# A nanobody on the sheet face of a thioesterase-like domain

The binder, a 119-residue nanobody, covered several neighbouring strands and an adjoining loop of a fluoroacetyl-CoA-specific thioesterase-like domain-containing protein from Eubacteriales. This surface mixed aromatic rings with acidic and small hydroxyl-bearing side chains.

Target sequence: MELKKALEEGMSLTIQKKVTIDDAALHYGSGKIQDLFATPRLVALMIEASTQLIDGPLPEGYVSVGHHFEVDHFKPTLVGATVTIEVKISKVVDNRYTLDMNAYDEFGPIGSGQHTRSIVDYKILVKRAQDRERAGK

Starting binder sequence: EVQLLESGGGEVQPGGSLRLSCAASGFTVSSSIMSWYRQAPGKQREWVSVIFASGGPIYAESVKGRFTISRDNAKNTLYLQMSSLRAEDTAVYYCAKDKGFRGAAEAYWGQGTLVTVKP

Modelled complex:
Amino acid sequence: MELKKALEEGMSLTIQKKVTIDDAALHYGSGKIQDLFATPRLVALMIEASTQLIDGPLPEGYVSVGHHFEVDHFKPTLVGATVTIEVKISKVVDNRYTLDMNAYDEFGPIGSGQHTRSIVDYKILVKRAQDRERAGK
Amino acid sequence: EVQLLESGGGEVQPGGSLRLSCAASGFTVSSSIMSWYRQAPGKQREWVSVIFASGGPIYAESVKGRFTISRDNAKNTLYLQMSSLRAEDTAVYYCAKDKGFRGAAEAYWGQGTLVTVKP
């Protein structure tokens, strides 16, 4: 595998998203909370930022996959506000990349987390899933 | 051994300007999420601004357009340039570094520097 740029500890990436009704807790859970940014959407944005950081320098045919995810979502954010997420590679051990993740809105910190990913060949990843299906029959 | 040392506070007239500094040691400011907070007498500490390692700054609505967060990587120092100061900006200002994940985003704090805007 040939990288355009080495992935090192300390590398980071920031993304922003304006929270829409599609990101609201209305769509995730009881349906009783309509105007607040949903925790699953925070997780999705954290993963999006992580893949932008890691997958960007990967050669054709390679992707990263997640192994572990932890998050604290400790402040509510209204629809219409902007969420900013920074992810940072905090540890690299062989093919395992640990990312520290922090989220803010226009009123301060709203969440933090840690995520691990590994780089894999996409075709091999899909074949593993297909093989599991065949073996289970 | 993370240390944060704020300076630059003082008394100022309404409409005036001050520049706060936060000298950091034990870590690299340029690779960290760095924030300013403030606490007015009798009130809870409130977030003022944050700057990211890889992104532009964000400001609380109450200070947007009047305050600018920045850093000097060579001096490992965070700044808050305050202009158009108002009486409600009177507070102790704290520099903060996020501690990272596990159990909440806990910050390392400096001792604070007092800003007084005369009525």

Numbering is sequential along each chain and follows no antibody scheme. However plausible, all structures and binding effects here were computed, not measured.

At the start, binder Ile33, Val50 and Phe52 gathered around target Tyr104, which also formed a hydrogen bond with binder Asp98. Framework Trp47 of the binder lay against the target loop from Glu106 to Pro109. On one flank, CDR2 made hydrogen bonds to target Ser12, Thr14 and Glu86. On the other, Phe101 and Arg102 of CDR3 met target Glu70.

## The central patch and CDR3

V50W+A104H was predicted to weaken binding greatly, so the start remained the working design. Binder Val50 in CDR2 had rested against target Tyr104, while Ala104 in CDR3 had no consistent partner. The variant could not be placed reliably on the target. Tryptophan may have overcrowded the centre, but the two edits were not separated.

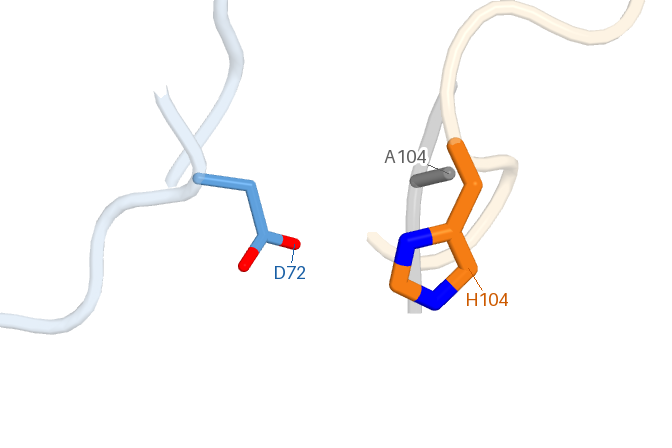
A104H near target Asp72, with the old side chain in gray, the new one in orange and the target in blue. These views use one predicted model apiece and draw its polar contacts as dashes; only those that persist from model to model count as bonds in the text.

With A105G, the modelled complex seemed more tightly bound, and the edit entered the working design. Ala105 in CDR3 had made no steady contact, and glycine only grazed target Phe74 and Pro109. Elsewhere, binder Ser54 lost its hydrogen bonds to the backbone of target Leu13 and Thr14. These contacts did not explain the gain, though glycine's small size and backbone freedom may have let the loop settle.

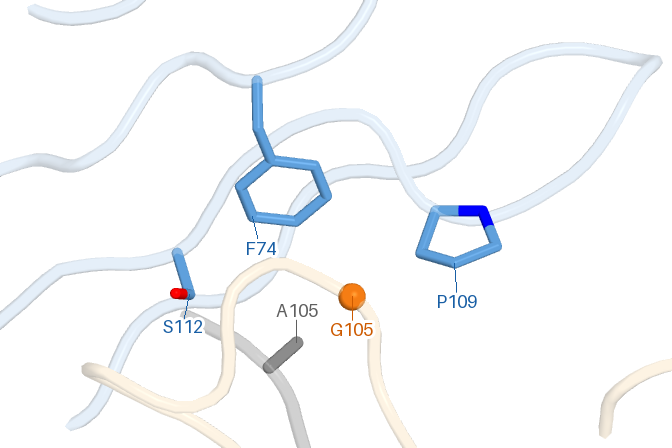
A105G with target Phe74, Pro109 and Ser112.

Scored S35R+V50I. Verdict: a large predicted loss, and neither edit was kept. Binder Ser35 in CDR1 had brushed target Tyr104, with binder Val50 lying against the same residue. Enlarging both left no dependable binding geometry, which suggested limited room around that tyrosine without showing which edit was responsible.

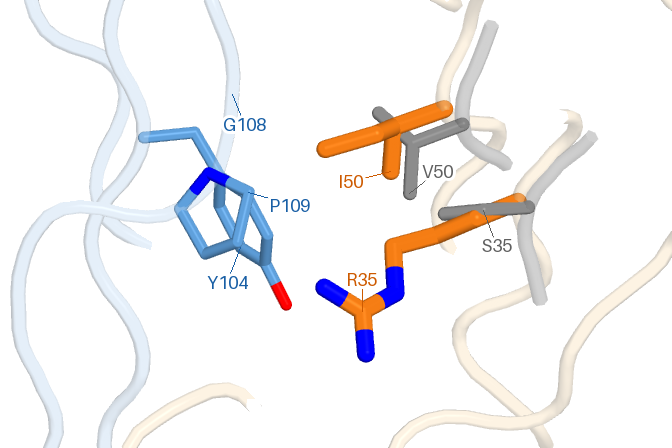
S35R+V50I with target Tyr104, Gly108 and Pro109.

R102Y probably left the binder holding the target far less tightly, by prediction, and was dropped. Arg102 in CDR3 had formed a salt bridge with target Glu70. Neutral tyrosine cannot supply that charge pairing, a likely reason why the variant had no well-defined placement.

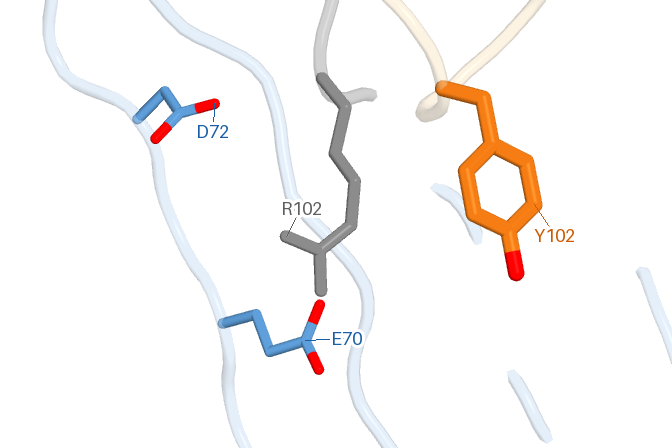
R102Y with target Glu70 and Asp72.

## CDR2 and the strands around target Glu86

In the event of S54F, affinity was expected to decrease sharply, so serine stayed. Binder Ser54 had made side-chain hydrogen bonds to target Ser12, Thr14 and Glu86, and a backbone bond to that glutamate. No trustworthy complex emerged with phenylalanine, which lacks the hydroxyl and was presumably too bulky for this polar spot.

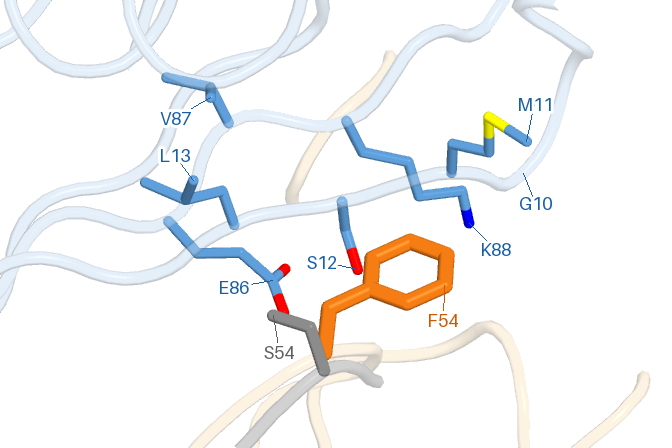
S54F, laid onto the earlier design's pose, with target residues including Ser12, Leu13, Glu86 and Lys88.

F52Y greatly weakened predicted binding and was set aside. Binder Phe52 had lain across target Thr84, Glu86 and Tyr104, whereas the tyrosine variant had no reliable position. Only a hydroxyl was added, so the ring tip may have had neither the space nor a suitable partner for a polar group.

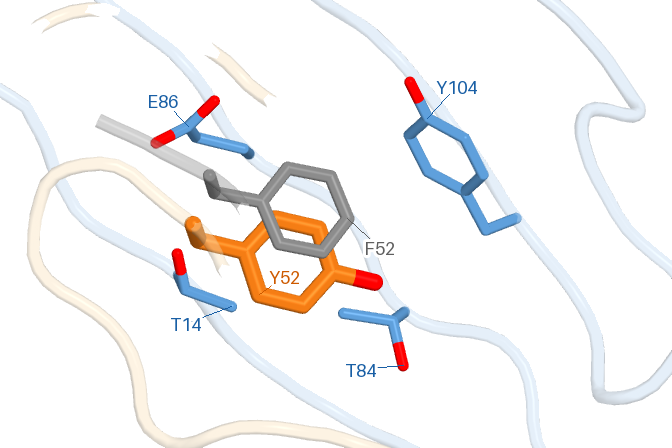
F52Y with target Thr14, Thr84, Glu86 and Tyr104.

With S35T+F52Y, the modelled complex seemed much more loosely bound, and the working design stood. Binder Ser35 and Phe52 had both bordered target Tyr104, the serine only lightly, and the new arrangement was too uncertain to read. Since F52Y alone had caused a large loss, this variant said little about threonine.

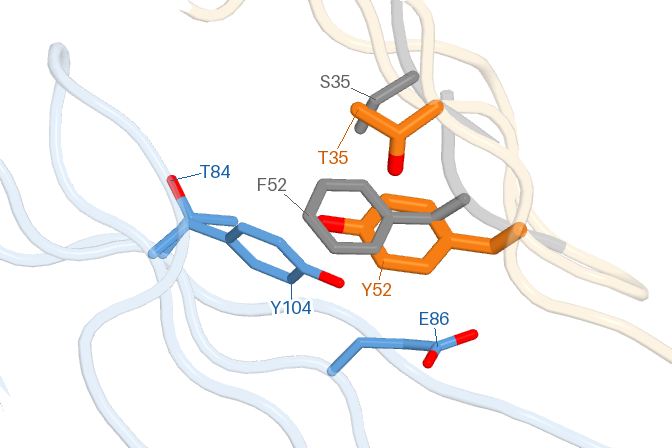
S35T+F52Y with target Thr84, Glu86 and Tyr104.

Scored A53H. Verdict: about neutral in prediction, and not carried forward. The backbone of binder Ala53 had hydrogen-bonded to target Glu86, whereas histidine only skimmed target Asp100 in a shifted complex. Binder Ile33 moved from target Asn102 and Tyr104 to Phe74 and Pro109. Binder Ser31 lost its backbone bond to target Lys88, and binder Tyr37 gained a hydrogen bond to target Lys75. The new contacts apparently offset those lost.

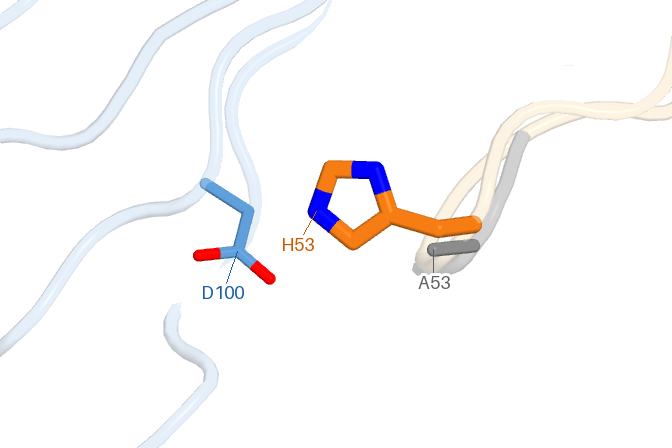
A53H near target Asp100, with the old binder laid onto the new pose.

I33Y+A53P probably left the binder far less tightly attached, as computed, and was rejected. Binder Ile33 had nestled against target Asn102 and Tyr104, and binder Ala53 had supplied the backbone bond to target Glu86. No convincing placement remained. Proline has no amide hydrogen to donate and tyrosine needs more room than isoleucine, so either could have contributed.

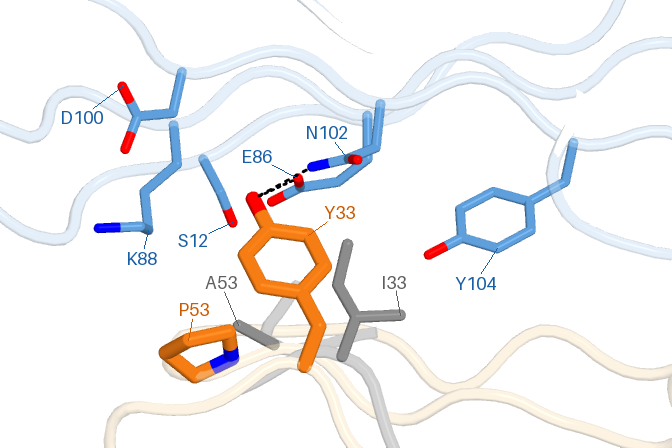
I33Y+A53P with target residues including Glu86, Lys88, Asn102 and Tyr104.

## CDR1 beside target Tyr104

In the event of S35K, affinity was predicted to fall steeply, and the edit was discarded. The light contact between binder Ser35 and target Tyr104 gave way to an unresolved complex. Serine's value probably lay in being small, at a site poorly suited to a long, charged side chain.

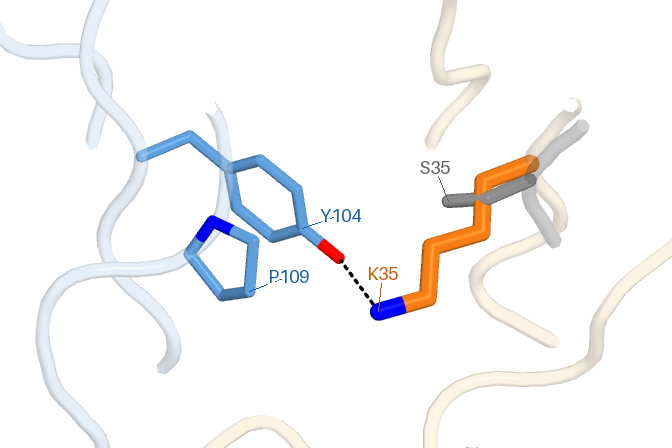
S35K with target Tyr104 and Pro109.

S35E+R102Q weakened computed binding and was not retained. The binder sat differently, with its Glu35 forming a salt bridge to target Lys75 and leaning on target Pro109, where serine had been beside target Tyr104. Binder Gln102 found no steady partner to replace the salt bridge to target Glu70. The new charge pair apparently did not compensate for the other changes.

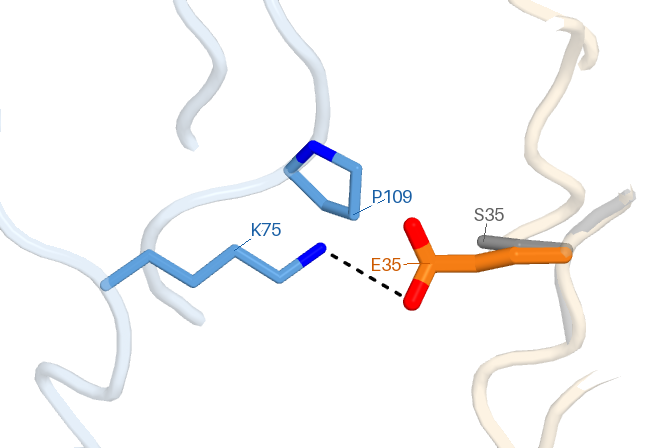
S35E with target Lys75 and Pro109, the old binder laid onto the new pose.

With I33A, the modelled complex seemed about as tightly bound, and the working design kept isoleucine. Packing against target Asn102 and Tyr104 dwindled to faint contact with Glu86 and Tyr104, and binder Ala53 and Ser54 lost their hydrogen bonds to target Glu86. Meanwhile, binder Trp47, Ile58 and Phe101 gained contacts with target Pro109, Tyr104 and Asp72, respectively, which may have made up the difference.

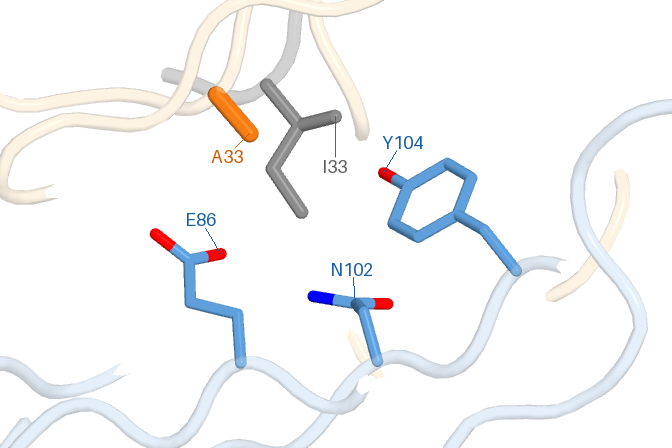
I33A with target Glu86, Asn102 and Tyr104.

## The CDR3 and CDR2 flanks

Scored P57T+A104R. Verdict: a large predicted gain, and both edits joined the working design. Binder Ala104 had only grazed target Phe74. Arginine lay along target Phe74 and Asp72 and formed a salt bridge with the aspartate, a natural match for a ring beside an acid.

Binder position 57 had no steady contact before or after, but its CDR2 neighbours adjusted. Binder Phe52 reached target Thr14, binder Ile58 met target Tyr104, and binder Ser54 traded side-chain bonds to target Ser12 and Thr14 for a backbone bond to Ser12. Arginine offered the more direct explanation, although removing proline could also have helped.

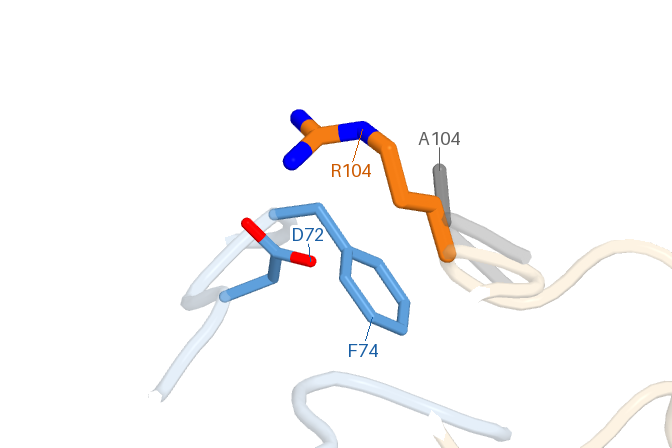
A104R with target Asp72 and Phe74.

G105S probably left the binder less tightly bound, by prediction, so glycine stayed. Serine pressed on target Phe74, which glycine had only brushed, and binder Phe101 gained contacts with target Val71 and Ser112. However, binder Arg104, Ile58 and Ser54 lost packing against target Asp72, Tyr104 and Ser12, respectively. Glycine had now outranked both alanine and serine, suggesting that even a small side chain disturbed the loop's fit.

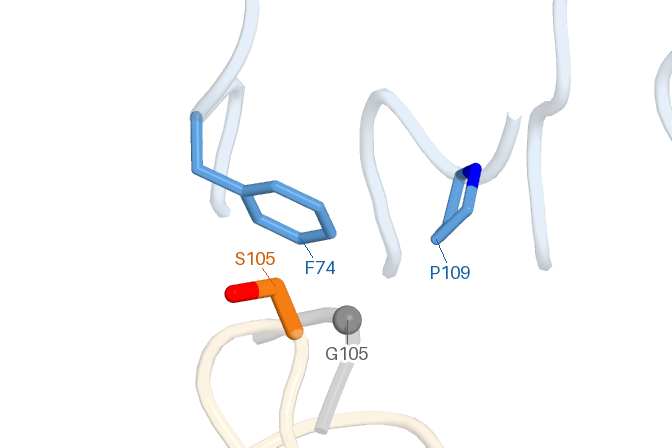
G105S with target Phe74 and Pro109.

In the event of S54D+R104L, affinity was expected to decrease greatly, and neither edit was adopted. Binder Leu104 still lay against target Asp72 and Phe74 but could not form the salt bridge. Binder Asp54 hydrogen-bonded to target Thr14, giving up serine's bonds to target Ser12 and Glu86. Lost attraction on one flank and possible repulsion from target Glu86 on the other were both plausible causes.

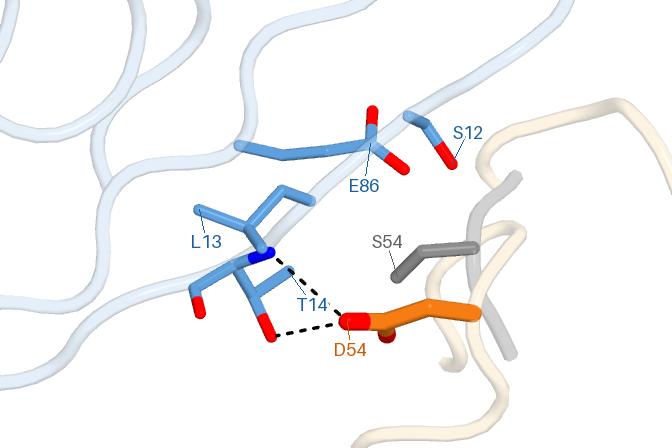
S54D with target Ser12, Leu13, Thr14 and Glu86.

A53S strengthened predicted binding and was carried forward. Binder Ser53 kept alanine's backbone bond to target Glu86 and added another through its hydroxyl. Binder Ser54 regained a hydrogen bond to target Thr14 but no longer packed against target Ser12, and binder Phe52 lost contact with target Thr14. A small donor seemed to suit the nearby carboxylate.

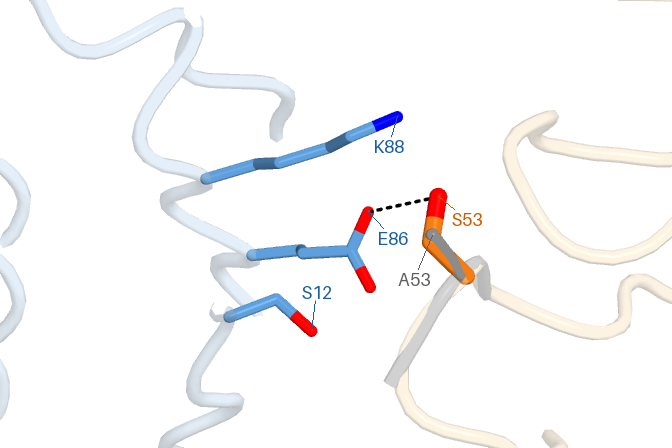
A53S with target Ser12, Glu86 and Lys88.

## The whole interface

The best design carried A53S+P57T+A104R+A105G. It ranked far above the start, and its interface was predicted with confidence.

Final binder sequence: EVQLLESGGGEVQPGGSLRLSCAASGFTVSSSIMSWYRQAPGKQREWVSVIFSSGGTIYAESVKGRFTISRDNAKNTLYLQMSSLRAEDTAVYYCAKDKGFRGRGEAYWGQGTLVTVKP

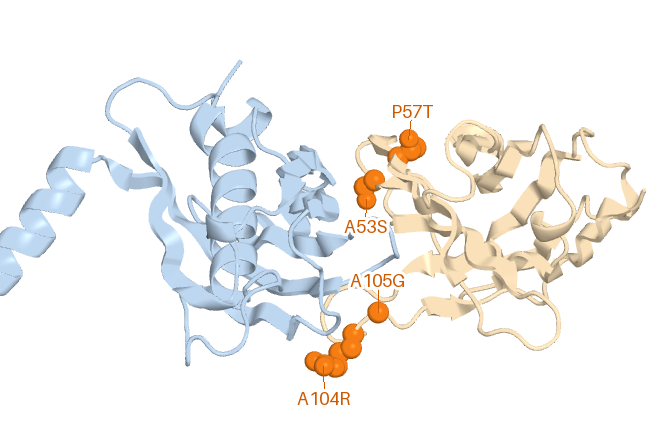
The final complex, with the target in pale blue, the binder in pale orange and side chains that differ from the start as orange spheres.

The predictions favored a close-fitting centre around target Tyr104, formed by binder Ile33, Trp47, Val50, Phe52 and Ile58, with a hydrogen bond from binder Asp98. In the binder, position 52 preferred phenylalanine to tyrosine, position 35 did best as serine, and position 33 tolerated alanine. Binder Trp47, Ile58, Asp98 and Phe101 were never edited, so their roles rested on contacts alone.

On the flanks, the predictions favored serines at binder positions 53 and 54 facing target Glu86, arginines at binder positions 102 and 104 facing target Glu70 and Asp72, and glycine at binder position 105. They disfavored long charged residues at binder position 35, a bulky ring at 54, and variants that gave up either CDR3 salt bridge. Enlarging binder Val50 also fared badly, though it was only tried alongside other edits.